Client: The target is a BrnT family toxin from Candidatus Gottesmanbacteria: MSKSPDFNRLQRFDWDVSNINKNKEKHKVEHQECEEIFTNKPLVFIEDKQHSQTENRWGALGKTNKGRLLVIYFTIRTDKIRVISARDQGKKDRLAYKLAENLSKKQSKERGDKSK

The starting nanobody is: EVQLVESGGGLVQAGDSLRLSCTASGRTLSRYAAAWFRQAPGKEREFVSVILASSGVTDYADSVRGRFSISADSAKNTVYLQMNSLKPEDTAVYYCAVAPPDVSVFAFLYDDGAHWGQGTQVTVSS

Folding the sequences together gives this model.
């Protein structure tokens, strides 16, 4: 079972010269856009099977403040989020994210109706 | 260990209905998300429908919305797919899958923690 980080404790980012502009240059994703997905809902964690053998690396699906759908691969260093790769969601990612949004909205409505 | 047995497939004519069943053993489906996927020859496996067994919340692929209905019977530990108004393009092997509720239902899409049945063939002739 895949483990997800505890984001209640991880609100800071680890940017330096090696990663802050990398995804802007490669995928036209600004570092601010990377930060935004961690505050918007839903935020969906996925396993980074390509790289999890050599480091604690996670994937996340999210959206920016303007609604751009991103997939971000990251690691945790000293309780900070270190973004490694960020790009637009592919077809499989968009399906997963759409399902998460739809199911989350329906569950929230059901609980809200009962708690009135 | 979860074992899944699908049934209900077969050969039908366009416009017909079929009901697929997926019965789980080893674990109780009431604590799981369950899904149907399908794979036509030469195509990638595609999402059909999902149900969150604990809340009854469902979702569907656009290609089947309004024609297919997913449901669960916790007492029988079984998930159903009612397929109405079948079309030749619905021809595929249909797979049932389950994943734990504390893992995103998206385990199905990334093959991370999902358990899969062996599939049942549905063939819709024109």
């Amino acid at each position: 079972m895949s483990k997800s980080p505890d984001f209640n404790r991880l609100q800071r980012f680890d940017w330096d010269v090696s990663n802050i502009n990398k995804n802007k240059e490669k995928h036209k994703v600004e570092h601010q856009e990377c930060e935004e997905i961690f505050t918007n809902k839903p935020l969906v964690f996925i396993e980074d099977k390509q790289h999890s053998q050599t480091e604690n690396r996670w994937g996340a699906l999210g959206k920016t403040n303007k609604g751009r759908l991103l997939v971000i691969y990251f690691t945790i260093r000293t309780d900070k989020i270190r973004v490694i790769s960020a790009r637009d969601q592919g077809k499989k990612d968009r399906l997963a994210y759409k399902l998460a949004e739809n199911l989350s909205k329906k569950q929230s409505k059901e609980r809200g109706d009962k708690s009135k | 260990e979860v074992q899944l047995v699908e049934s209900g497939g077969g050969l039908v004519q366009a416009g017909d209905s079929l009901r697929l069943s997926c019965t789980a053993s080893g674990r109780t489906l009431s604590r799981y998300a369950a899904a149907w996927f399908r794979q036509a020859p030469g195509k990638e496996r595609e999402f059909v429908s999902v149900i969150l067994a604990s809340s009854g919340v469902t979702d569907y692929a656009d290609s089947v919305r309004g024609r297919f209905s997913i449901s669960a019977d916790s007492a029988k530990n079984t998930v159903y797919l009612q397929m109405n108004s079948l079309k030749p393009e619905d021809t595929a092997v249909y797979y049932c899958a389950v994943a734990p509720p504390d893992v995103s239902v998206f385990a199905f899409l990334y093959d991370d923690g999902a358990h899969w049945g062996q599939g049942t063939q549905v063939t819709v002739s024109s």

How does it sit?

Consultant: It lies mainly along a target helix. Numbering each chain sequentially, the binder's CDR2 residues V50, L52 and V57 gather around target L103, while binder D59 forms a salt bridge with target K106. In CDR3, F106, L109 and Y110 surround target A96, and Y110 hydrogen-bonds to target D93. All structures and binding effects here are computed rather than observed.

Client: How's binding affected by A33→I in the binder?

Consultant: It isn't really, by prediction. Neither side chain at this CDR1 position steadily touches the target, and binder V103 loses its contact with target M1. The starting design stays.

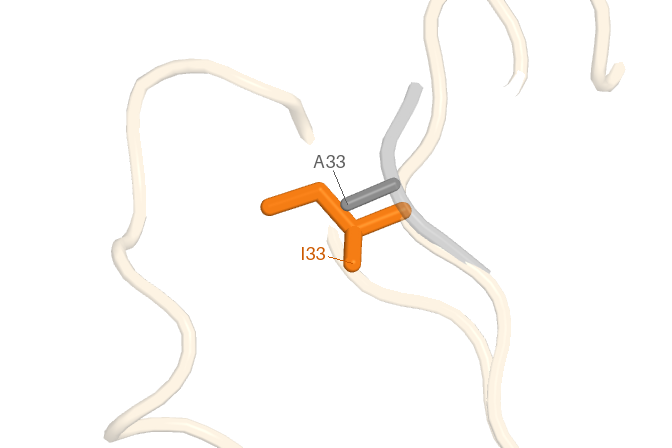
A33→I, with the old side chain gray and the new one orange; target residues, otherwise blue, are too distant to draw. Only one of the repeated predictions is pictured each time, with dashes for its possible hydrogen bonds; the text goes by what most predictions agree on, which may be fewer bonds.

Client: Could A33→I/L109→Y boost affinity?

Consultant: Yes, it's predicted to. In CDR3, Y109 keeps leucine's contacts with target L95 and A96 and adds K92, whose long side chain can lie against a ring. Since A33→I alone is neutral, the tyrosine probably supplies the gain. Both changes carry forward.

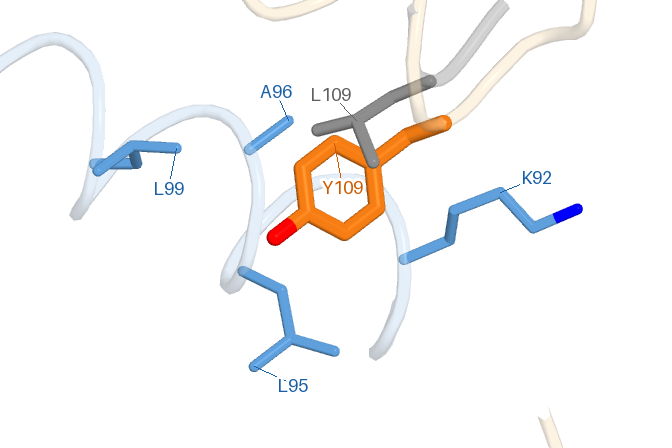
L109→Y beside target K92, L95, A96 and L99.

Client: What is the expected affinity change for L52→T/Y109→Q/Y110→N?

Consultant: A large decrease, with no reliable placement on the target. In the best design so far, L52 rests against target L103 and Q107, and both tyrosines meet target K92. Smaller polar groups probably sacrifice that packing, though no single change can be blamed.

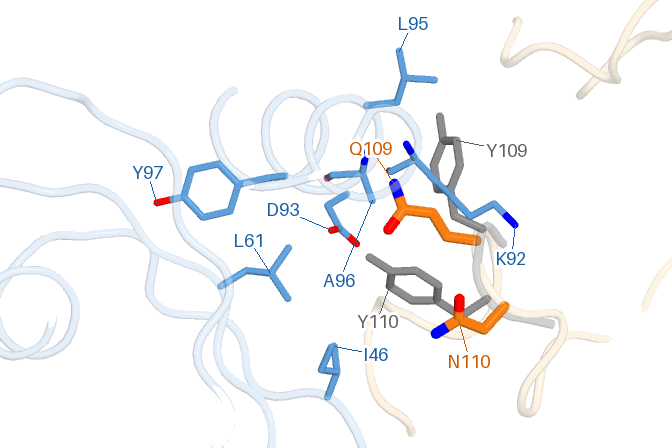
Y109→Q/Y110→N laid onto the earlier pose, near target K92, D93, L95 and A96.

Client: How does F106→D affect binding?

Consultant: Very negatively, in the model. The CDR3 ring touches target V44, L61, A96 and Y97. Aspartate meets target V44 and I46 and forms a salt bridge with K3, but that apparently can't repay putting a charge against a hydrophobic patch. Binder D112 also loses its salt bridge to target K49.

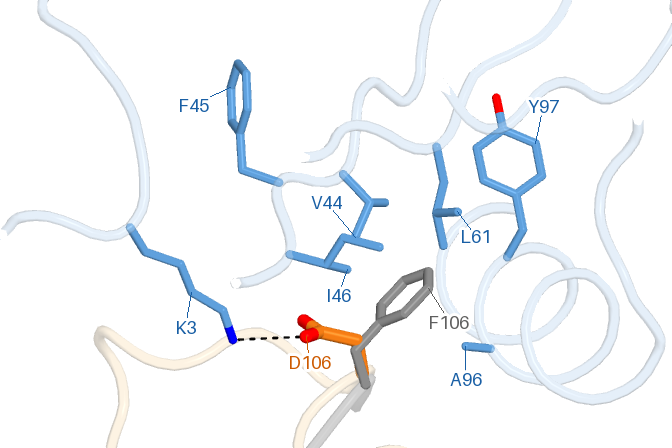
F106→D among target K3, V44, I46, L61, A96 and Y97.

Client: Could L52→N/Y109→V/Y110→T strengthen binding?

Consultant: No, predicted binding falls sharply, and no dependable complex emerges. Valine is hydrophobic but short, and threonine probably can't reach target D93 as Y110 does. Asparagine also brings a polar group beside target L103. Any of these could contribute.

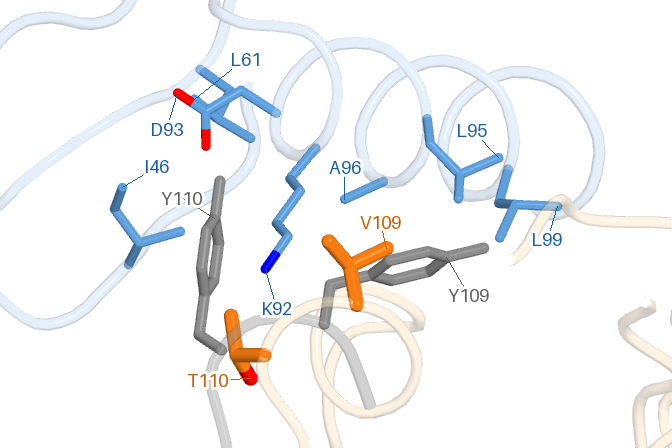
Y109→V/Y110→T near target K92, D93, L95 and A96.

Client: What affinity change is expected from Y109→F?

Consultant: None to speak of. Phenylalanine still lies against target K92 and A96, trading L95 for L99. That suggests the ring matters more than its hydroxyl. The best design so far keeps tyrosine.

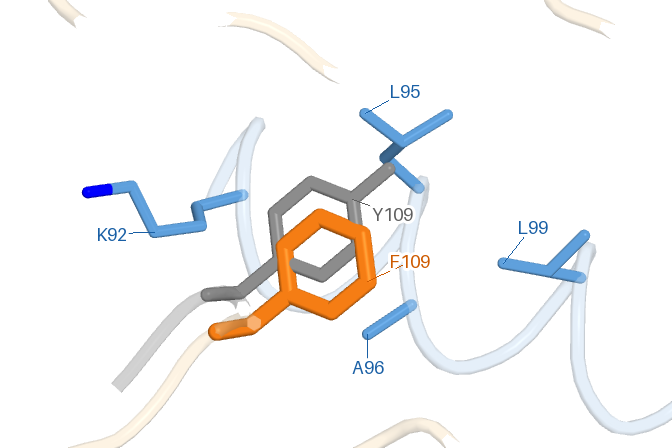
Y109→F beside target K92, L95, A96 and L99.

Client: How's binding affected by V57→Y/D59→T?

Consultant: The prediction is much worse, and the binder's position becomes uncertain. In CDR2, V57 touches target K106 and Q107, while D59 bonds with target N102 and K106. Threonine can't supply the salt bridge, and tyrosine may crowd the helix, but their effects can't be separated.

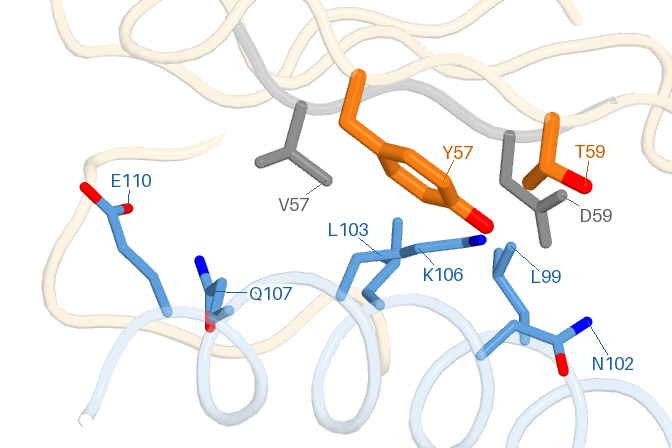
V57→Y/D59→T near target N102, L103, K106 and Q107.

Client: Could D102→F/Y110→A improve affinity?

Consultant: No, a steep drop is predicted, without a trustworthy binding pose. Binder D102 only grazes target M1, whereas Y110 engages target K92 and D93. Losing that ring and hydrogen bond is a plausible cause, though the new phenylalanine could also disturb CDR3.

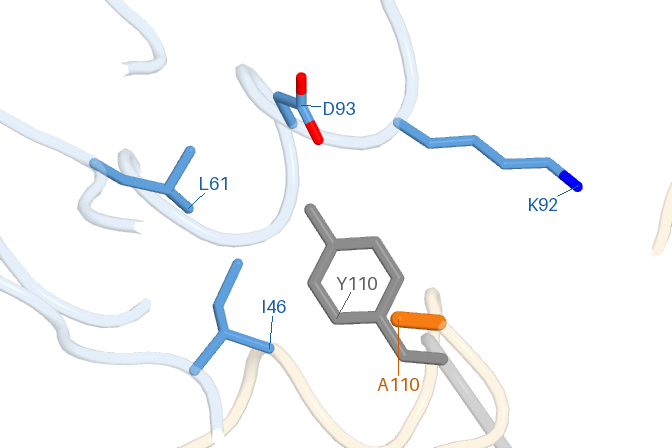
Y110→A beside target I46, L61, K92 and D93.

Client: What is the expected affinity change for L52→F/D111→L?

Consultant: A large decrease, with no convincing arrangement of the pair. Phenylalanine may be too bulky where leucine meets target L103 and Q107. Binder D111 has no steady target partner, but replacing it might alter the CDR3 loop, so the cause stays open.

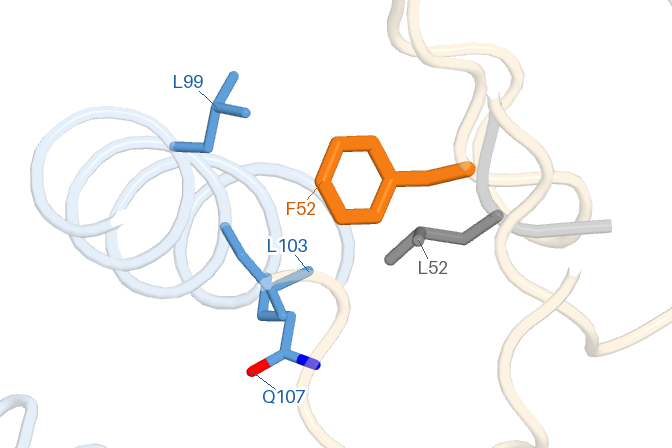
L52→F near target L99, L103 and Q107.

Client: How's binding affected by F106→A?

Consultant: Positively, by prediction, making this the best design so far. Alanine gives up the ring's packing and only brushes target V44, I46 and A96. Meanwhile binder V105 gains target L103, binder Y110 gains target A96, and binder D111 makes a backbone hydrogen bond to target K49, although some other contacts go. Perhaps a small, uncharged residue lets CDR3 settle better without aspartate's penalty.

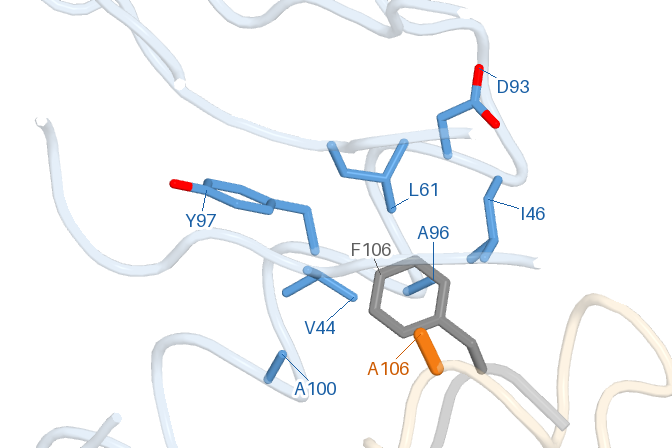
F106→A among target V44, I46, L61, A96 and Y97.

Client: Could V57→T/Y109→D/G113→S boost binding?

Consultant: No, modelled binding is far weaker, and the pose is unresolved. Aspartate removes the ring lying against target K92, L95 and A96, which is probably costly. However, V57 touches target K106 and E110, and G113, despite lacking steady contacts, may lend flexibility, so those changes could matter too.

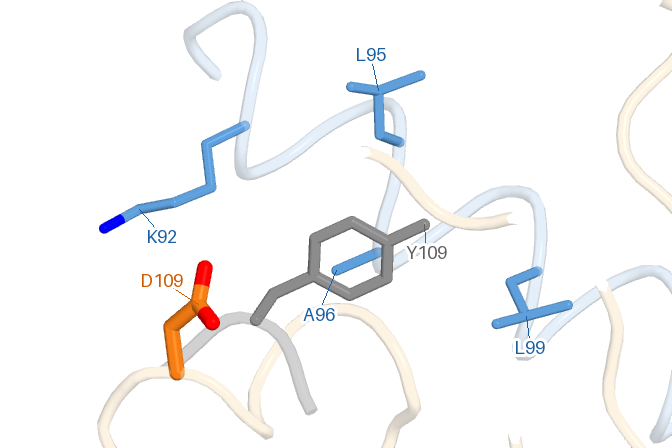
Y109→D laid onto the earlier pose, beside target K92, L95, A96 and L99.

Client: What should I expect for affinity with D59→N/Y110→D/D111→Y?

Consultant: A large predicted decrease, with no credible docking. Asparagine removes the charge that pairs with target K106. Aspartate at 110 replaces a well-packed ring and could repel target D93. Binder D111 meets target K49 through its backbone, so that change is harder to interpret. None is isolated here.

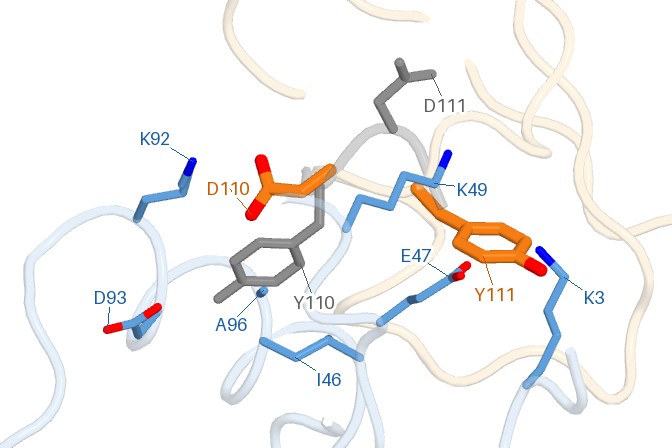
Y110→D/D111→Y laid onto the earlier pose, near target I46, K49, K92 and D93.

Client: How does S55→N/V57→I/A106→F affect binding?

Consultant: Negatively, in the prediction. In CDR2, N55 newly grazes target Q107, and I57 adds it to valine's contacts. The restored ring again covers the patch around target V44, but the contacts that binder V105, Y110 and D111 gain with alanine disappear. That fits a preference for A106, although the CDR2 changes may contribute.

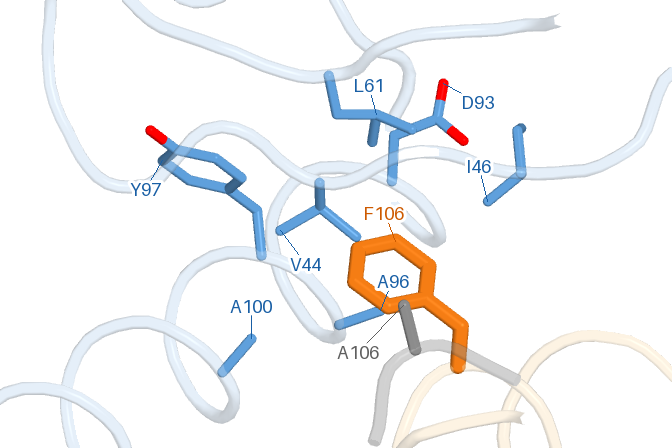
A106→F among target V44, I46, L61, A96 and Y97.

Client: Could A99→V/V103→R/G113→Q raise affinity?

Consultant: Yes, it's expected to, and all three carry forward. None of these CDR3 positions has a steady target contact beforehand. Now R103 forms a salt bridge with target E47, despite lying against the target's positive K3, and Q113 hydrogen-bonds to E47's backbone. Binder V99 still has no steady partner. Binder D112 also no longer sits close to the like-charged E47. Better pairing with this strand probably helps, but the credit can't be divided.

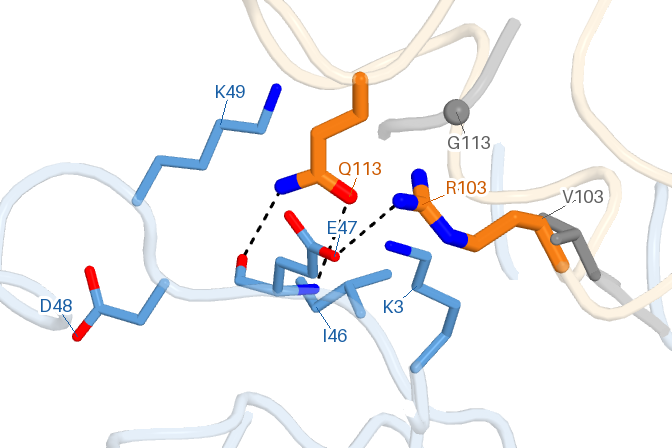
V103→R/G113→Q near target K3, I46, E47 and K49.

Client: What is the expected affinity change for D112→K?

Consultant: Essentially none. Aspartate's backbone hydrogen bond to target K49 gives way to a glancing contact, while binder framework E44 gains a salt bridge with target K91. These may offset each other. D112 stays.

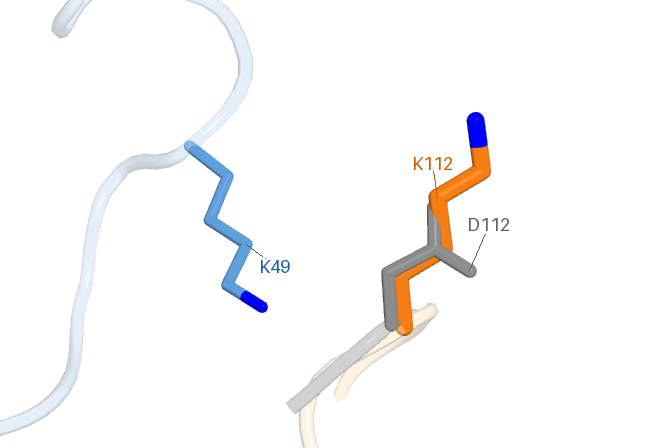
D112→K beside target K49.

Client: Which design is best overall?

Consultant: The variant carrying A33→I/A99→V/V103→R/F106→A/L109→Y/G113→Q, which has a confidently modelled interface and is predicted to bind far better than the start.

Its sequence is: EVQLVESGGGLVQAGDSLRLSCTASGRTLSRYIAAWFRQAPGKEREFVSVILASSGVTDYADSVRGRFSISADSAKNTVYLQMNSLKPEDTAVYYCAVVPPDRSVAAFYYDDQAHWGQGTQVTVSS

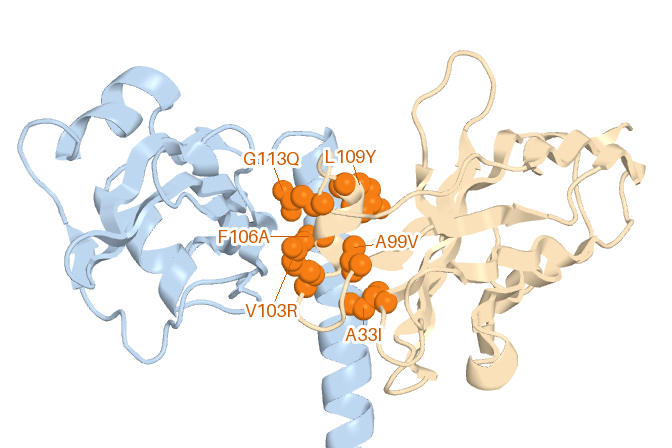
The final complex, with the target pale blue, the binder pale orange and the changed side chains as orange spheres.

Client: What does this target want from a binder?

Consultant: The predictions favor an aromatic ring at binder 109 and tyrosine at 110, covering target K92 and A96 and hydrogen-bonding to D93. At binder 106, they prefer alanine to phenylalanine and strongly disfavor aspartate. In CDR2, they favor keeping L52 against target L103, and V57 and negatively charged D59 beside target K106. They also favor R103 and Q113 as polar partners for target E47, introduced together with binder V99.

Of these positions, only 106 and 109 have evidence from single changes; the rest comes from combinations. Taken together, the predictions advise against replacing the paired rings with small or charged residues, removing D59's charge, or assuming that a bulkier side chain with more contacts will bind better.